Designing an antibody Fv against MerP

A protein surface crowded with charged side chains poses a chemical problem: those groups are comfortable in water, and a binder that covers them must replace the interactions it takes away. The site on MerP from Bacteroidota was such a surface, a lysine-rich patch of helix, strand and loop with some acidic and nonpolar residues mixed in. The structures and outcomes described here are computed predictions, plausible but untested by experiment.

Target sequence: MVFICTALFFLPANVYGQKKKNEDTIKIKTSAICGMCKTRIEKAMAFEKGVKDVSLDDKTKVLTLVYKPSKTNPETLRNAVTKIGYDADDKPADPVAYDKLPPCCKKGNEAH

Starting Fv: VH: EVQLVESGGGLIQPGGSLRLSCVVSGFTISDYKISWIRQAPGKGLEWVSVIYIGGTLLYADSVKGRFTISRDSSQNTLYLQMNSLRAEDTAVYYCARGLLELDAWGQGTLVTVSS VL: DIQMTQSPSPLSASVGDRVTITCQASQDIDDRLNWYQQKPGKAPKLLIHDASTLQAGVPSRFSGSGSGTDFTFTISSLQPEDIATYYCQQVATEFITFGGGTKVEIK

Predicted starting complex, target first:
């Protein structure tokens, strides 16, 4: 008869994140190759509507975005990455944007 | 308590150099974007530079090529290296947490560029 | 660059008055505008972000509205401690710009 109140203190860790309803976090695997890619992606995504913070991991090429769910969503954010010229998870880069990238930022850097 | 403290301001001749420091406490400097903002005496606010969490740097056109923003995460300190100083760089220089929302500010350090 | 034009400047009002400050952007910035308060001799303080969202701890007499190019900041009942210069700031592009400021004085 005593244990029902105690169960509320064992909520999963994912419920803890819901206390910050005005921001959320997404990780997007990108096709970034070099440090110029990092700078290009971070500069562009910092001004994407609803984005609060941006960081691209140099080693994994994973883009972490902190964003406002009231202003944007994961699919919109993946599309924005593709419009810069990079793959975003399973979504391929926009071909026109990709062609505008510097040579060091292109997938075909396998010495073509 | 979040706190930012600027130092290194002073009087310098045109063409000279100064290095400003901003020591932060109450947060880890590498977890936030940090900006420099300046205010000429009796004038409005002007954004100068920012360093991103991931290390990307942006500069206002008026200072690009002359100023360099950097940080030392081990000392929780932001820097602004100012070279080729001009009279129009005379201002109080603030460091502030953020870019799109400057939600914590230091009290500023005065830089005077005069003959 | 996006130019930000504030008016009026300066502004004199009595304690208890409704104070309205406007900020106009040279191009559409959606709701990507902030308001700051700078008291004499102090650093600026962020009051409002996203045109209308109050920062935590900011008194409810402060409000903001608008989108696109025209923005309004309001103090519903001016208090003596509200003597300050108020700045708008656009954050729509990497060329961050502030308005020229509105100095609010007590008559």
């Amino acid at each position: 008869m005593v244990f029902i109140c105690t169960a509320l203190f064992f909520l999963p860790a994912n419920v803890y994140g819901q206390k910050k309803k005005n921001e959320d976090t997404i990780k997007i695997k990108t096709s970034a190759i070099c440090g110029m890619c990092k700078t290009r992606i971070e500069k562009a995504m910092a001004f994407e509507k609803g984005v609060k913070d941006v960081s691209l991991d140099d080693k994994t090429k994973v883009l972490t975005l902190v964003y406002k769910p009231s202003k944007t969503n994961p699919e919109t954010l993946r599309n924005a990455v593709t419009k810069i010229g990079y793959d975003a998870d399973d979504k391929p880069a926009d071909p026109v944007a990709y062609d505008k990238l510097p040579p060091c930022c292109k997938k075909g850097n396998e010495a073509h | 308590e979040v706190q930012l403290v600027e130092s290194g301001g002073g009087l310098i001749q045109p063409g000279g150099s100064l290095r400003l420091s901003c020591v932060v406490s109450g947060f880890t400097i590498s977890d936030y974007k940090i900006s420099w903002i300046r205010q000429a005496p009796g004038k409005g606010l002007e954004w100068v530079s920012v360093i991103y969490i991931g290390g990307t740097l942006l500069y206002a056109d008026s200072v690009k090529g002359r100023f360099t923003i950097s940080r030392d995460s081990s000392q929780n300190t932001l820097y602004l290296q100012m070279n080729s100083l001009r009279a129009e760089d005379t201002a109080v220089y603030y460091c502030a947490r953020g870019l799109l929302e400057l939600d914590a500010w230091g009290q500023g350090t005065l830089v005077t560029v005069s003959s | 660059d996006i130019q930000m034009t504030q008016s009026p400047s300066p502004l004199s009002a009595s304690v208890g008055d409704r104070v309205t400050i406007t900020c106009q952007a040279s191009q559409d910035i959606d709701d990507r505008l902030n308001w700051y308060q700078q008291k004499p001799g102090k650093a600026p303080k962020l009051l409002i972000h996203d045109a209308s969202t109050l920062q935590a701890g900011v008194p409810s007499r402060f409000s903001g509205s608008g989108s696109g190019t025209d923005f309004t900041f309001t103090i519903s009942s001016l208090q003596p401690e509200d003597i300050a210069t108020y700045y708008c700031q656009q954050v729509a592009t990497e060329f961050i710009t502030f308005g020229g400021g509105t100095k609010v004085e007590i008559k």

Residues are numbered sequentially along each chain, not by an antibody convention. Binder residues carry the label VH or VL, and all others belong to MerP. Each trial was made on, and compared with, the best design so far, called the parent.

The first trial combined VH Y52H and G54A, and predicted binding was sharply reduced. In the parent, VH Tyr52 lay against Glu42, Ala46 and Val54, while the backbone of VH Gly54 hydrogen-bonded to Lys38. The variant could not be placed reliably on the target, and neither replacement could be blamed individually.

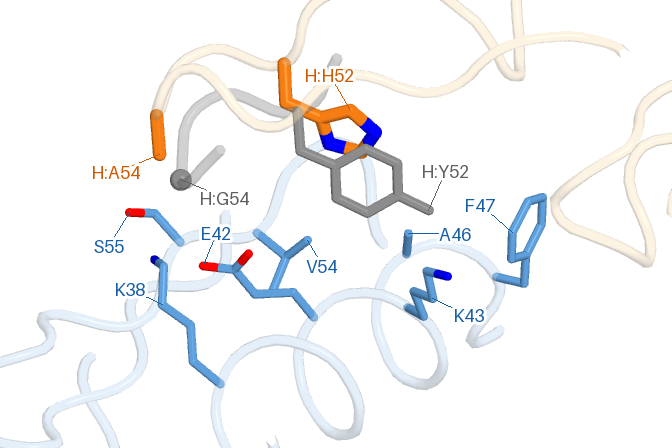
VH Y52H and G54A near Lys38, Glu42, Ala46 and Val54, with old side chains in gray, new ones in orange and target residues in blue. The close-ups each come from a single predicted structure, whose polar contacts are dashed; the text follows the consensus of the predictions, so the two can differ.

VL D50Y was computed to be highly unfavorable. VL Asp50 had formed a salt bridge with Lys68 and touched Lys71. Tyrosine rested against both lysines but offered no countercharge, which probably accounted for the loss.

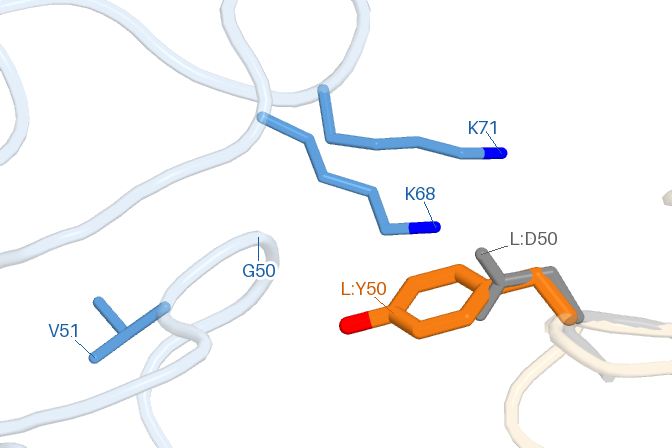
VL D50Y beside Lys68 and Lys71.

With VL D30Q and V91Y together, the modelled interface deteriorated severely. VL Asp30 had paired with Lys49, and VL Val91 had only grazed Phe47. No dependable binding geometry emerged, so the lost charge and the added bulk both remained suspects.

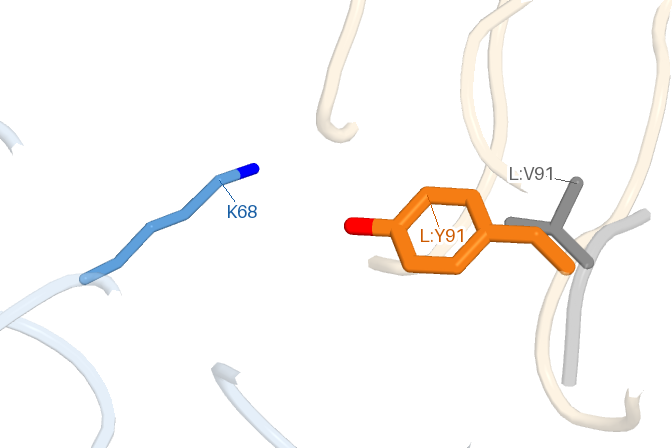
VL V91Y near Lys68, with the variant overlaid on the parent's pose.

VH G54V was predicted to impair binding greatly. The parent's backbone hydrogen bond to Lys38 gave way to a complex too uncertain to interpret. A branched, nonpolar side chain may have fitted poorly at this point in CDR-H2.

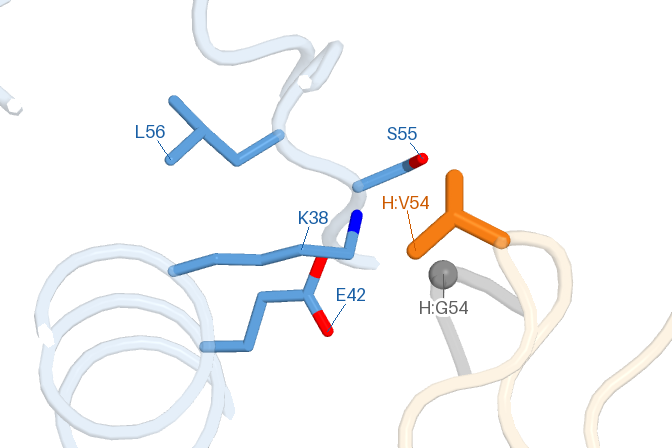
VH G54V near Lys38, Glu42 and Ser55, with the variant overlaid on the parent's pose.

Predicted binding was improved by VH K33Y, which entered the parent. The lysine had hydrogen-bonded to the backbone of Lys52, whereas tyrosine packed against Asp53 and bonded to the backbone of Val54. A rigid ring with a polar tip plausibly suited this strand better than a flexible cation close to a target lysine.

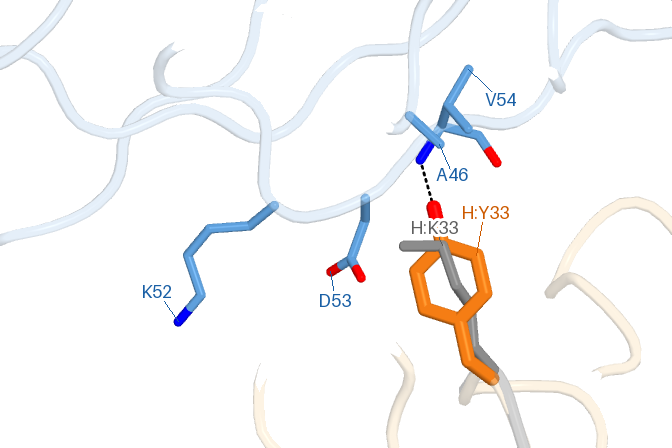
VH K33Y beside Lys52, Asp53 and Val54.

Pairing VH Y33L with VL D50E was computed to be strongly unfavorable. Leucine still touched Asp53 but could not hydrogen-bond to Val54. VL Asp50 had by now been bridging both Lys68 and Lys71, and the longer glutamate held only Lys68. This trial alone could not divide the cost between them.

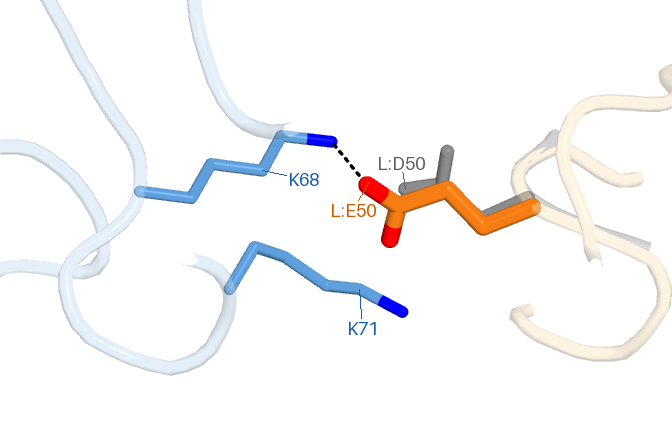
VL D50E beside Lys68 and Lys71.

The next trial introduced VL R32L and V91I, and predicted binding fell steeply. VL Arg32 had hydrogen-bonded to the backbone of Phe47, while leucine made no lasting contact. VL Ile91, like the valine, scarcely reached Phe47, and VH Leu58 lost its packing on that ring. The missing arginine bond was a plausible cause, though it was not isolated.

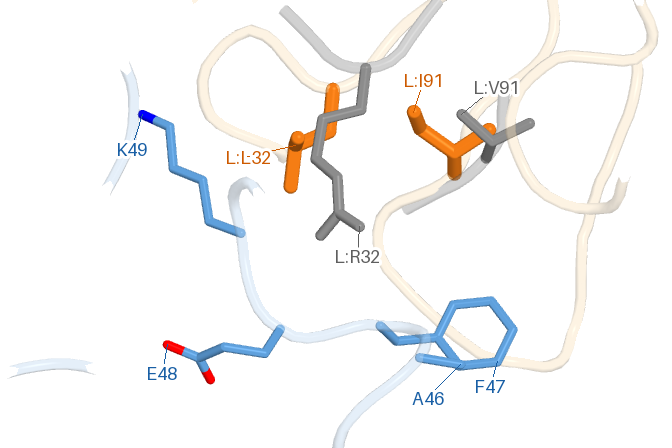
VL R32L and V91I near Phe47 and Lys49.

VH Y33L alone was predicted to impair binding. Again the contact with Asp53 survived and the bond to Val54 disappeared, suggesting that nonpolar packing was not enough here. The decline was smaller than with VL D50E included, implying that the glutamate had carried its own cost despite preserving the charge.

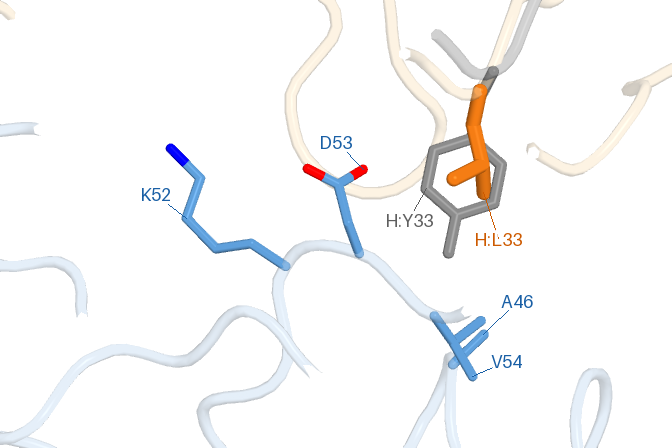
VH Y33L beside Asp53 and Val54.

The modelled interface improved with VH Y52F, and this replacement was carried forward. Phenylalanine covered the same residues as tyrosine: Glu42, Lys43, Ala46 and Val54. Elsewhere, VL Glu94 gained a salt bridge to Lys43 as VH Thr56 lost contact with it. Removing the hydroxyl may have spared a polar group from burial without a partner.

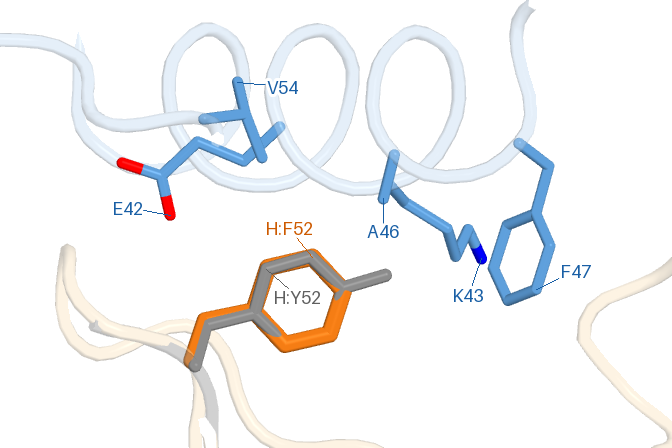
VH Y52F against Glu42, Lys43, Ala46 and Val54.

VH G54S and L100W together were computed to be favorable, and both joined the parent. VH Ser54 hydrogen-bonded to Glu42, replacing glycine's backbone bond to Lys38. VH Leu100 had packed on Phe47, whereas tryptophan spread across Ala46, Lys52 and Asp53 and bonded to the Ala46 backbone. VH Tyr33 also gained a hydrogen bond to Asp53, VL Arg32 one to the Ala46 backbone, and VL Asp30 a salt bridge to Lys71. The gain belonged to the pair, but it showed that VH position 54 could accept a small polar side chain.

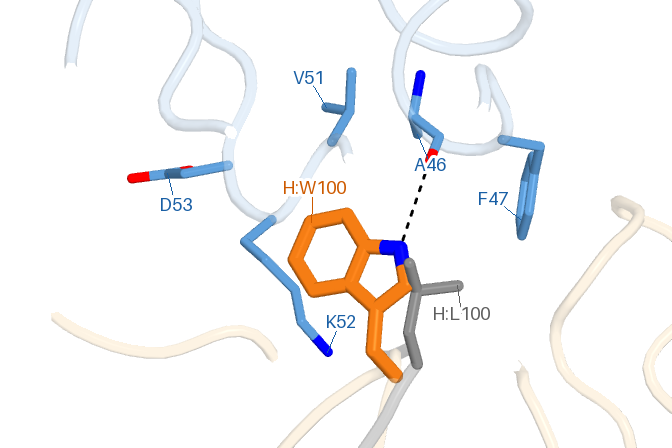
VH L100W beside Ala46, Phe47, Lys52 and Asp53.

Predicted binding was greatly reduced by VH F52K. Lysine formed a salt bridge with Asp53 and a hydrogen bond to the Val54 backbone, but gave up the ring's packing on Glu42, Ala46 and Val54. VH Tyr33 also lost its bond to Asp53. The new polar contacts apparently could not repay the loss of aromatic cover.

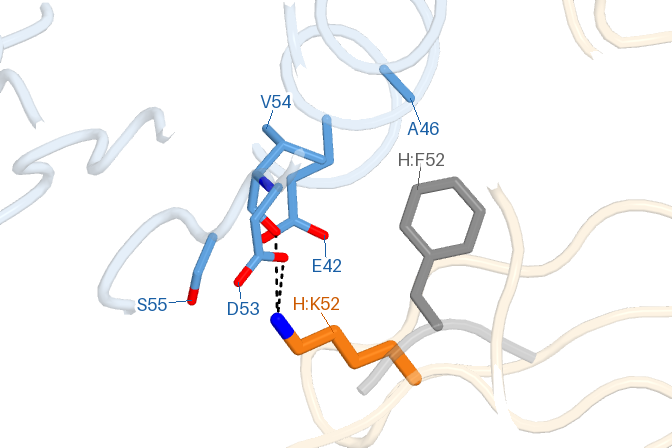
VH F52K among Glu42, Ala46, Asp53 and Val54.

VH Y33E left predicted binding essentially unchanged, and the parent was retained. Glutamate only brushed Lys52, abandoning tyrosine's bonds to Asp53 and Val54. However, the pose shifted, and VH Phe52 and Ser54 moved from Glu42 to Asp53. This rearrangement may have compensated, so the result did not make the two side chains interchangeable.

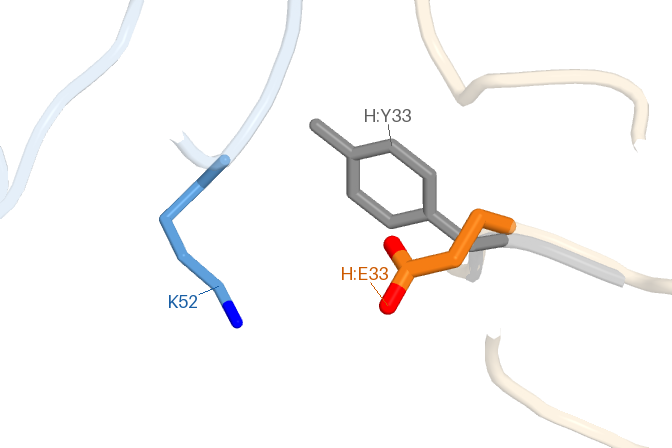
VH Y33E near Lys52, with the parent overlaid on the new pose.

VH I53F was computed to be roughly neutral and was not adopted. Isoleucine had hardly touched Asp53, while phenylalanine packed on both Asp53 and Ser55. Laying a ring against these small polar residues seemed to earn little.

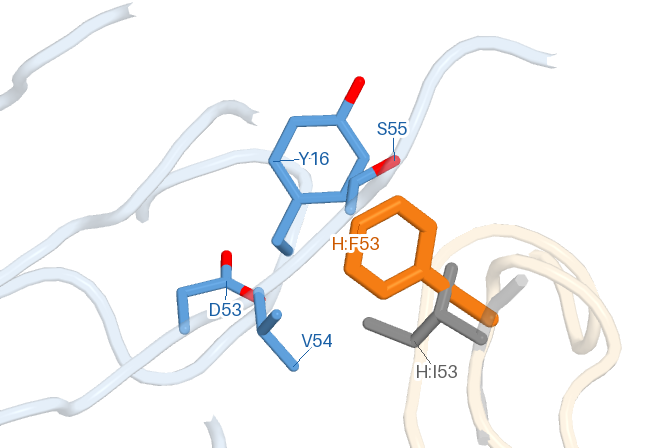
VH I53F beside Asp53 and Ser55.

With VH L99R, the modelled interface deteriorated markedly. Leucine had packed on Phe47, whereas arginine hydrogen-bonded to the backbones of Ala46 and Val51. VL Arg32 lost its own bond to Ala46 and turned to the Phe47 backbone. The new arginine may thus have competed for partners already engaged, while sacrificing a nonpolar contact.

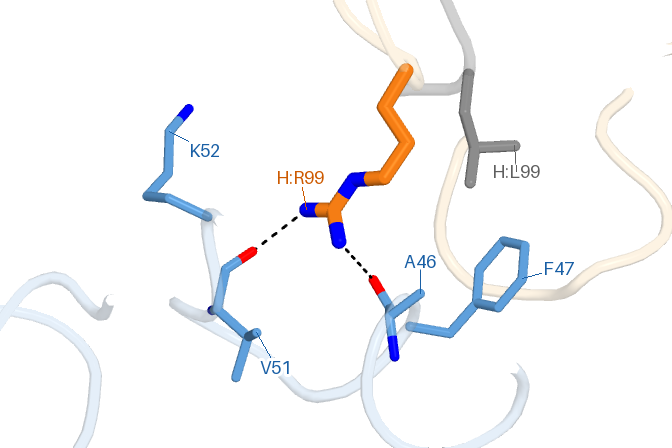
VH L99R near Ala46, Phe47 and Val51.

VH W100G was computed to be unfavorable. Glycine kept none of tryptophan's contacts with Ala46, Lys52 and Asp53, and several neighboring bonds gained alongside the tryptophan vanished too. With VH Ser54 still present, this supported a contribution from the indole itself, although glycine may also have loosened the loop.

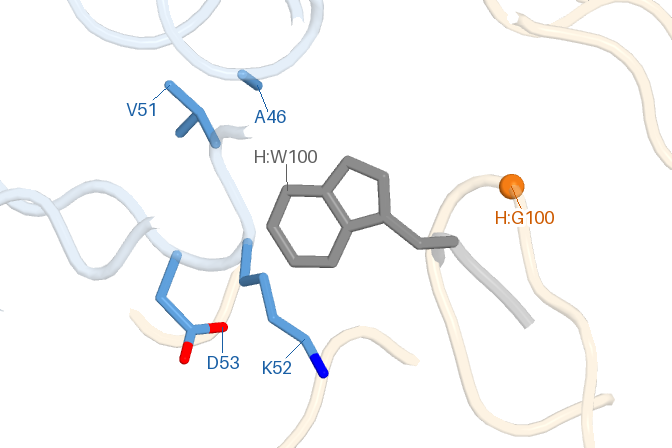
VH W100G near Ala46, Lys52 and Asp53.

Combining VL R32W with A92V reduced predicted binding. Tryptophan packed along Phe47, Glu48 and Lys49 but lost arginine's hydrogen bonds to the Ala46 and Val51 backbones. VL Val92 stayed as marginal to Phe47 as alanine had been, and VL Asp30 lost its bridge to Lys71. Packing seemed a poor substitute for those bonds, though the two replacements were not separated.

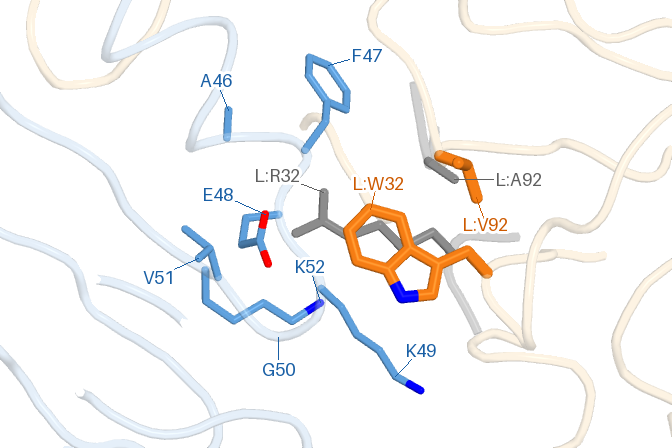
VL R32W and A92V near Ala46, Phe47, Lys49 and Val51.

The best design overall carried VH K33Y, Y52F, G54S and L100W. Its predicted binding was much improved over the start, and its interface was modelled with confidence.

Final Fv: VH: EVQLVESGGGLIQPGGSLRLSCVVSGFTISDYYISWIRQAPGKGLEWVSVIFISGTLLYADSVKGRFTISRDSSQNTLYLQMNSLRAEDTAVYYCARGLWELDAWGQGTLVTVSS VL: DIQMTQSPSPLSASVGDRVTITCQASQDIDDRLNWYQQKPGKAPKLLIHDASTLQAGVPSRFSGSGSGTDFTFTISSLQPEDIATYYCQQVATEFITFGGGTKVEIK

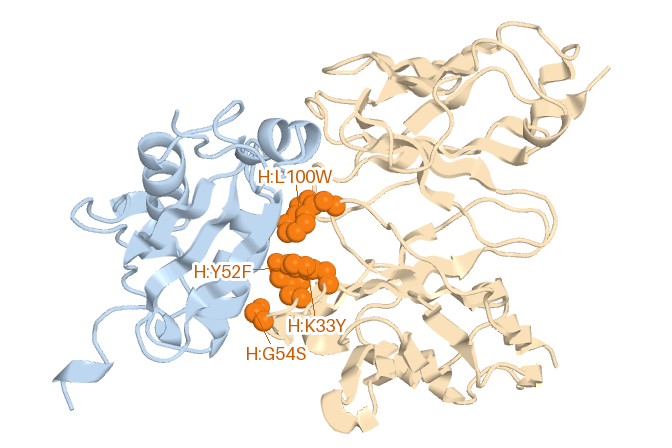
The whole final complex, with MerP in pale blue, the Fv in pale orange and side chains that differ from the start as orange spheres.

The predictions favored aromatic residues at the center of this site: VH Phe52 over Glu42, Ala46 and Val54, VH Trp100 across Ala46, Lys52 and Asp53, and VH Tyr33 bonding to the strand, although glutamate matched it in a shifted pose. VH Leu58, VH Leu99 and VL Ile96 supplied nonpolar cover for Phe47, and the small hydroxyl-bearing VH Ser54 and Thr56 engaged Glu42. Acidic residues met the lysines, with VL Asp30 and Asp31 at Lys71, VL Asp50 at Lys52 and Lys68, and VH Glu101 at Lys52. VL Arg32 appeared worth keeping as a donor to the target backbone.

The predictions argued against positive charge at VH 52 or 99, valine at VH 54, leucine at VH 33, stripping the side chain from VH 100, and replacing VL Asp50, probably even with glutamate. Added hydrogen bonds and salt bridges were not predicted to help when they displaced nonpolar packing on Ala46, Phe47 or Val54 and disrupted a neighbor's bonds.